Designing a minibinder for a cyanobacterial RES domain protein

A protein surface that mixes oily side chains, charged groups and exposed backbone poses a chemical problem: a partner must displace water from it without leaving polar groups buried and unpaired. Here the surface belongs to a RES domain-containing protein from Cyanophyceae, and the partner is a helical minibinder of 66 residues.

Target sequence: MVLLYRISKAKYATDLSGEGARLFGGRWNLKGTPVIYTSDSTALATLETLVHFSLELVPQDFSIVTLNLPDELSTYELNFQDLPNKWWVNPAPSKLARVGQKWFEKNLEIALVVPSFVIPASEGRNYILNPKHPDFSKIEIVSVTKYIYDSRFFS

Starting binder sequence: GEAARNRRIIRIGERLLAIAEEELRRGDDSPENRTLIRDVRLFLAFWRARAENPDYDFDEFAREYQ

In silico complex, binder last:
């Protein structure tokens, strides 16, 4: 059993369609491709989220969603040797989204497992889920809890 | 700008670490809190190094801190 964590606005907490990523694209997906970004620990999910927020914008109405990824479902872990130079920069190299697109189109594994650009030496991984995979219904929401950012982050 | 954003990132990490270390002092010696502390320390080491040297390499850091 692998627990995965996603921080999202509360009104979208149970929306596992991948619509947000489809509309805007991401580091590992092209616009038009629905995927769901998750992390394998709450620490990683928190830091990924906080890196993108301005201190002037206190995030409100967020939830942390816990998902269960059954062990029998196949995942594809990228090797560091397969990543382009400076894959970790902002804005992301466009090659990363194309890597994710090729993985998505093959539709063999339920998840693409990638390193975090936020915590380079961490053993934690981000899991990019394919909501169009035939076995996606086997992924279950274990819990949805209100995510309250500590006010000390913003003072 | 980018320097201001990096300072904000570092400040957020420092506050998160302080919270996690206080929870440890209050008795939360769980594996989850230990992992949080470890990961936030790695996060800070990398982002502080990048603030001082923008060319500091992500892969080099990963090798040094395995």
């Amino acid at each position: 059993m692998v627990l995965l964590y996603r921080i999202s606005k509360a009104k979208y907490a149970t929306d596992l369609s991948g619509e947000g990523a489809r509309l805007f694209g991401g580091r590992w997906n092209l616009k038009g491709t629905p995927v769901i970004y998750t992390s394998d620990s709450t620490a990683l999910a928190t830091l990924e989220t906080l890196v993108h927020f301005s201190l002037e914008l206190v995030p409100q109405d967020f939830s942390i969603v816990t998902l269960n990824l059954p062990d029998e479902l196949s995942t594809y872990e990228l090797n560091f040797q397969d990543l382009p130079n400076k894959w970790w920069v902002n804005p992301a190299p466009s090659k990363l989204a194309r890597v994710g697109q090729k993985w998505f189109e093959k539709n063999l594994e339920i998840a693409l497992v990638v390193p975090s650009f936020v915590i380079p030496a961490s053993e934690g991984r981000n899991y990019i889920l394919n909501p169009k995979h035939p076995d996606f219904s086997k992924i279950e929401i274990v819990s949805v809890t209100k995510y309250i950012y500590d006010s000390r982050f913003f003072s | 700008g980018e320097a201001a954003r990096n300072r904000r990132i570092i400040r957020i990490g420092e506050r998160l670490l302080a919270i996690a270390e206080e929870e440890l002092r209050r008795g939360d010696d769980s594996p989850e809190n230990r992992t949080l502390i470890r990961d936030v320390r790695l996060f800070l080491a990398f982002w502080r190094a990048r603030a001082e040297n923008p060319d500091y390499d992500f892969d080099e850091f990963a090798r040094e801190y395995q």

All structures and outcomes below are model predictions, and none has been checked by experiment. Each trial alters the incumbent, the best design so far, and its substitutions carry forward only if it scores higher. Target residues are always labelled as such, and all others belong to the binder.

1. What does I12->L + F58->W, in helices 1 and 3, do for a starting design that cannot be placed reliably on the target? The variant scores above the start and becomes the incumbent. L12 lies against target L50, L55 and F153. W58 nestles among target W87, W88, P115, F117 and P120 and hydrogen-bonds to the backbone of target S116. Engaging two hydrophobic patches probably settles the binder's orientation, though neither substitution can be credited alone.

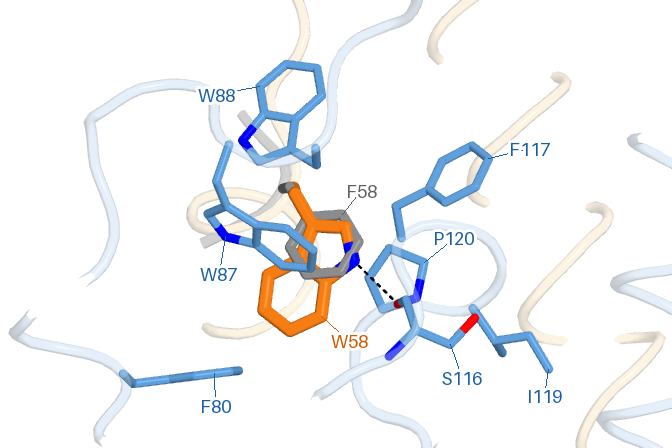
F58->W near target W87, W88, S116 and F117, with the old side chain gray, the new one orange and target residues blue. Here and below, any dashes link polar atoms that lie close in one sampled model; the text counts only contacts that most of the models share.

2. L12 touches target L50, L55 and F153, while D59 in helix 3 grazes target W88, so how does L12->H + D59->E fare? It scores about level, and the incumbent stays. H12 meets target L50 and F154, and E59 brushes target W87 and W88. R15 and I19 lose contacts as L16 and L36 reach target Y149, so gains may offset losses.

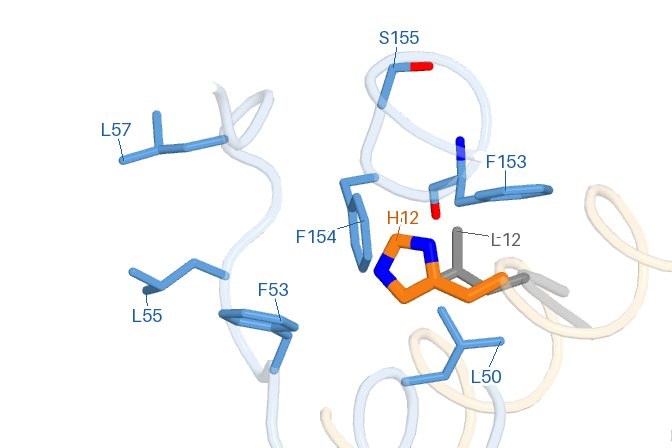
L12->H beside target L50, L55, F153 and F154.

3. What follows from L42->M in helix 2, where the leucine rests on target I119? The score hardly moves, and leucine is retained. Methionine reaches target A121 as well as I119, but W58 loses its hydrogen bond to target S116. The two nonpolar side chains appear to do much the same job.

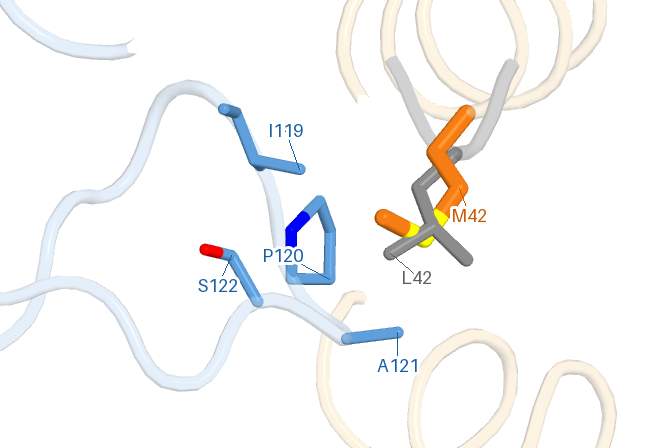
L42->M beside target I119, P120 and A121.

4. T35 in helix 2 only skims target A43, so what does the much larger side chain of T35->F do? The design is inferior by the score and is dropped. F35 finds no lasting contact with the target. The likely cost is an oily ring left exposed where a small polar group suited the water.

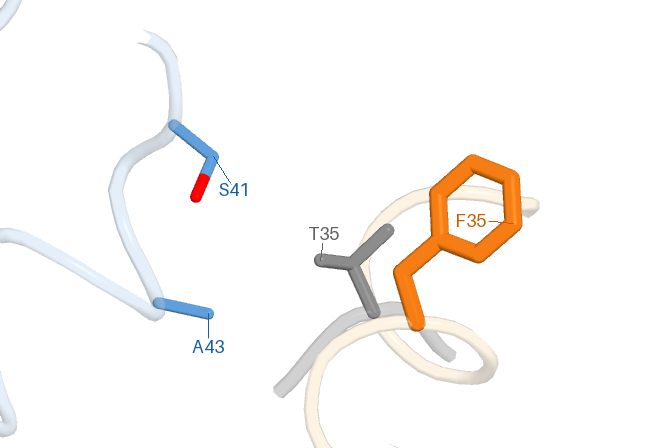
T35->F near target S41 and A43.

5. How does R8->L + D57->N compare, when R8 in helix 1 has no stable target partner and loop residue D57 leans on target W88? It roughly ties with the incumbent and is not adopted. L8 also finds no partner, N57 makes only glancing contact with target W88, and W47 leaves target F117. Neither charge seems essential, at least when both go together.

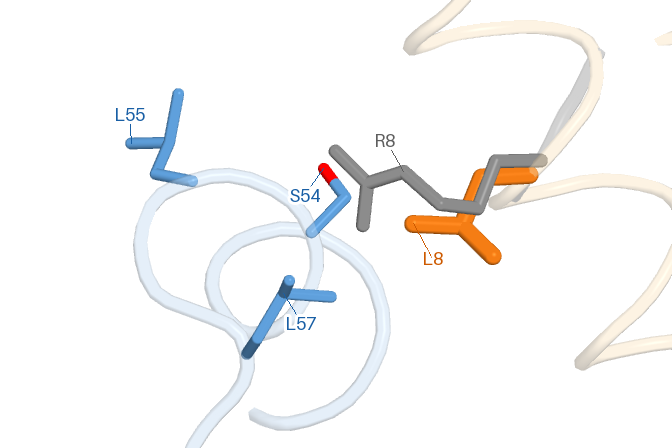
R8->L near target S54, L55 and L57.

6. In helix 2, L36 sits against target A43 and R38 makes no sustained contact, so what comes of L36->F + R38->I? It scores below the incumbent and is discarded. The binder can no longer be placed with confidence, leaving no contacts to interpret. The ring may crowd the interface, or the arginine's charge may be missed.

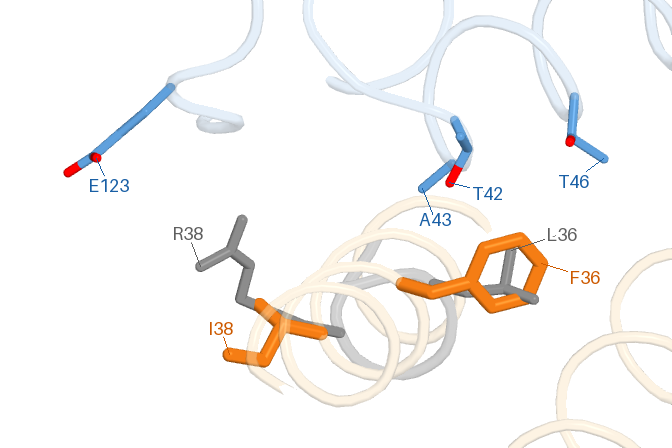
L36->F + R38->I with target T42, A43, T46 and E123.

7. What happens with G13->F + R50->M, given that G13 in helix 1 lies just within reach of target L50 and R50 in helix 2 rests on target W88? The variant scores far below the incumbent, and no reliable binding arrangement emerges. A helical glycine often marks a tight space, which a phenyl ring could overfill, but the loss of R50 may also be responsible.

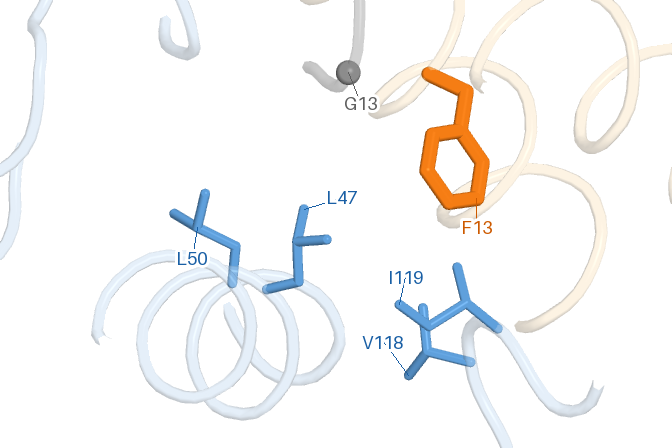
G13->F near target L47, L50, V118 and I119.

8. D59 makes only faint contact with target W88, so what is the effect of D59->Y? This design is superior by the score and takes over as incumbent. Y59 lies against target F80, W87 and W88 and hydrogen-bonds to target W87. As a lone substitution it earns the credit, probably because tyrosine offers this aromatic cluster both a broad ring and a polar group.

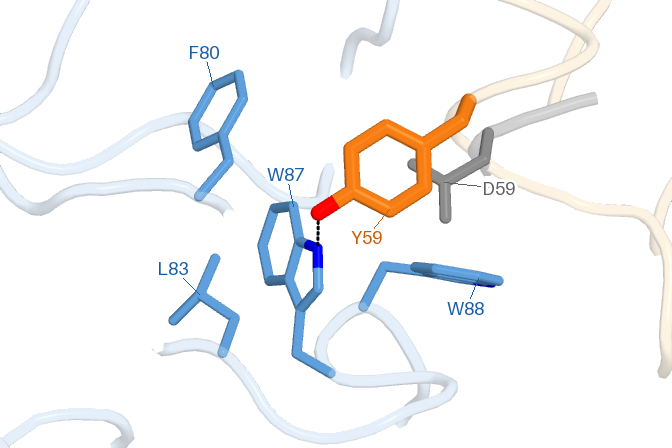
D59->Y beside target F80, L83, W87 and W88.

9. V40 in helix 2 contacts target L47, and Y65 in helix 3 brushes target A121, so where does V40->T + Y65->N rank? It scores above the incumbent, and both substitutions carry forward. T40 and N65 touch the same residues as their predecessors. Elsewhere, R5 regains a hydrogen bond to the backbone of target V51, and F43 trades target L50 for I119. The local contacts do not explain the gain.

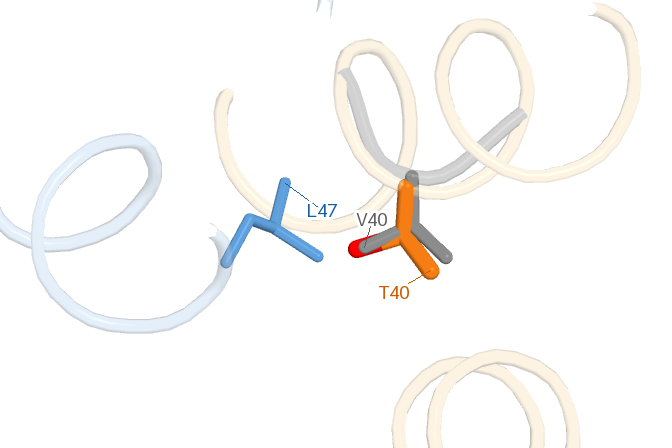
V40->T beside target L47.

10. What does F46->Y + W58->Y do, when F46 in helix 2 meets target P120 and W58 is surrounded by target F80, W87, W88, P115, F117 and P120? The score is essentially unchanged, so the incumbent stands. Y46 still meets target P120. Y58 gives up target F80 and P115 but keeps the other neighbours and the hydrogen bond to target S116, which suggests that a smaller ring can serve.

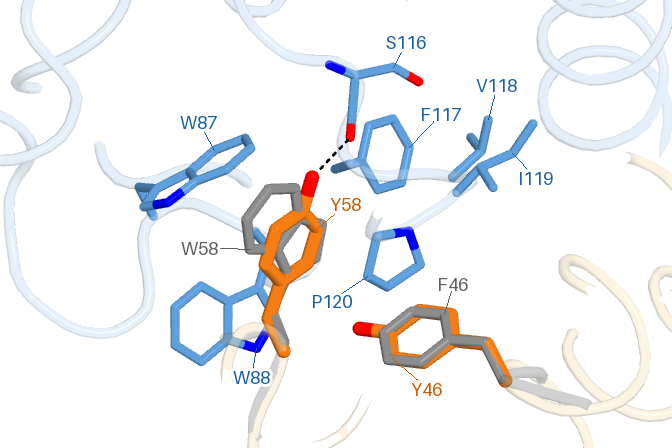
F46->Y + W58->Y with target W87, W88, S116, F117 and P120.

11. F43 in helix 2 sits among target L47, V51, V118 and I119, and A62 in helix 3 touches target P120, so how does enlarging both through F43->W + A62->V turn out? The pair is inferior by the score. W43 exchanges target V51 for L50, V62 stays on target P120, and W47 loses its hydrogen bond to the backbone of target V118. Extra bulk at either position may disturb a close fit, despite new hydrogen bonds elsewhere.

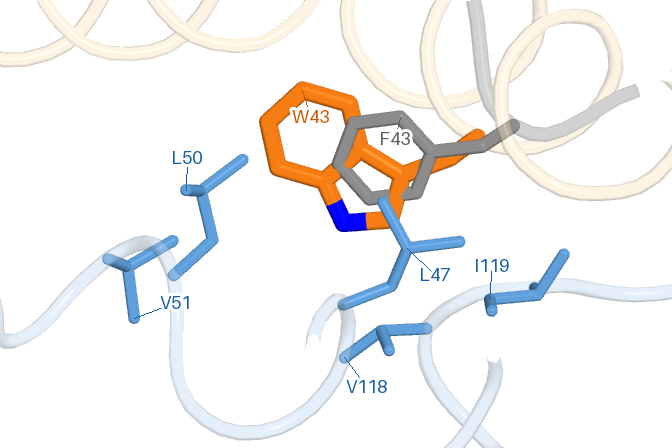
F43->W among target L47, L50, V51, V118 and I119.

12. What results from D39->Y + W58->Q, which replaces a helix 2 residue hydrogen-bonded to target S122 and the tryptophan in the aromatic cluster? It scores on a par with the incumbent and is not kept. Q58 holds only target W87, W88 and P120. Y39 spreads over target A43, L44, I119, E123 and G124, hydrogen-bonding to the last two, and R38 forms a salt bridge with target E123. These additions may compensate for the lost ring.

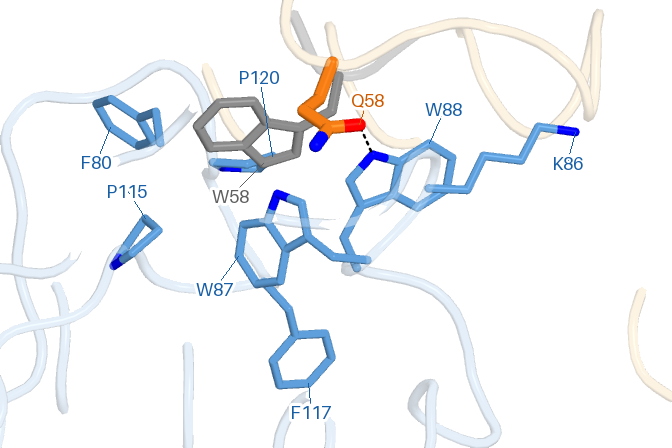
W58->Q near target F80, W87, W88, F117 and P120.

13. I9 in helix 1 rests on target V51, and R38 now grazes target E123, so what does I9->L + R38->L bring? The result is far inferior by the score. L9 still meets target V51, and L38 has no persistent partner. However, T40 parts from target L47, and W47 loses its packing with target V51 and V118. Altered branching at position 9 might shift the helices, although R38 is also removed in trial 6 and remains a suspect.

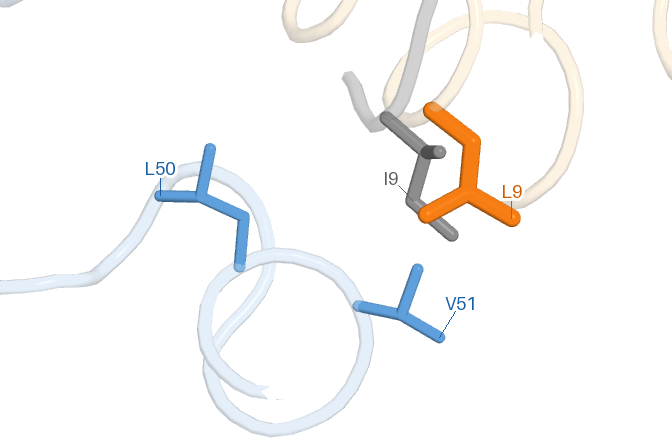
I9->L beside target L50 and V51.

14. How does E32->Y + N65->W perform, given that E32 in helix 2 has no regular target contact and N65 scarcely reaches target A121? It scores below the incumbent and is set aside. Y32 reaches target T42, W65 remains marginal, and L16 loses target T46. Large rings at these edges probably bury too little surface to justify replacing polar residues.

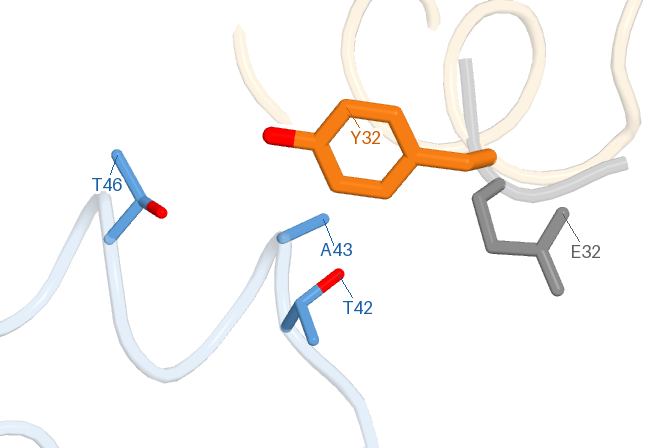
E32->Y near target T42, A43 and T46.

15. L44 in helix 2 does not consistently touch the target, while W58 occupies the aromatic cluster, so what about L44->I + W58->Y? The two designs score about alike, and the incumbent remains. I44 is similarly unengaged, and Y58 repeats its contacts from trial 10. This supports the inference that position 58 tolerates tyrosine.

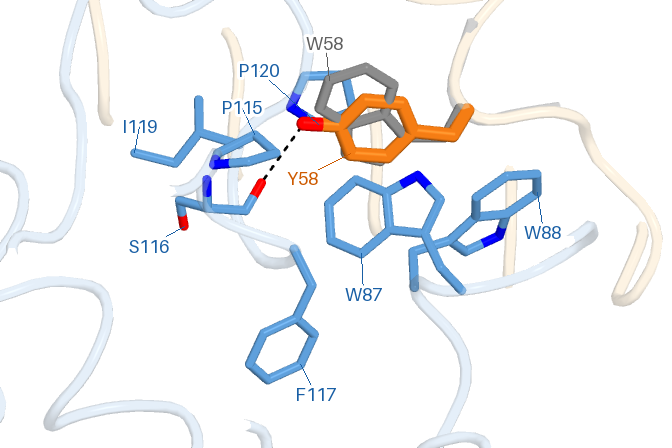
W58->Y with target W87, W88, S116, F117 and P120.

16. With R8 still lacking a stable partner and F46 resting on target P120, what does R8->A + F46->Y yield? It is superior by the score and becomes the incumbent. A8 fits against target S54, and Y46 keeps target P120. W47 gains target F117, and R15 moves a hydrogen bond from the backbone of target F153 to that of target R152. Small, helix-favoring alanine may permit a closer approach than arginine or leucine, but neither substitution is tested alone.

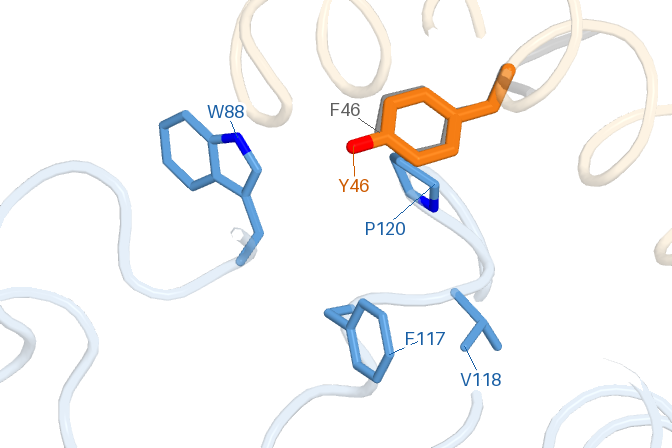
F46->Y near target W88, F117, V118 and P120.

The design from trial 16 is the best overall, scoring far above the start with a confidently predicted interface. It carries R8->A + I12->L + V40->T + F46->Y + F58->W + D59->Y + Y65->N.

Final binder sequence: GEAARNRAIIRLGERLLAIAEEELRRGDDSPENRTLIRDTRLFLAYWRARAENPDYDWYEFARENQ

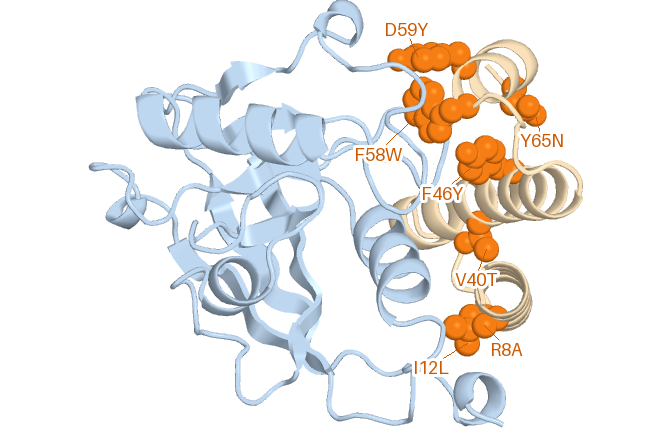
The whole final complex, with the target pale blue, the binder pale orange and side chains that differ from the start as orange spheres.

The predictions favor a binder that covers two hydrophobic regions. At target F80, W87, W88, F117 and P120, they favor rings that can also form hydrogen bonds. Y59 has the clearest support. Position 58 accepts tryptophan or tyrosine, while glutamine holds level in its one pairing, with Y39. Y46, F61 and A62 gather around target P120.

Along target L47, L50, V51 and F153, the favored design uses aliphatic I9, L12, L16 and I19, although histidine appears tolerable at position 12. F43 and W47 span the gap between target V51 and V118, and R5, R15 and W47 hydrogen-bond to the target's backbone. Small residues appear to suit positions 8 and 40.

The predictions disfavor phenylalanine at position 35. Less certainly, because the evidence comes from paired substitutions, they also disfavor large rings at edge positions 32 and 65, added bulk at 13, 36, 43 and 62, leucine at 9, and nonpolar replacements for R38 or R50.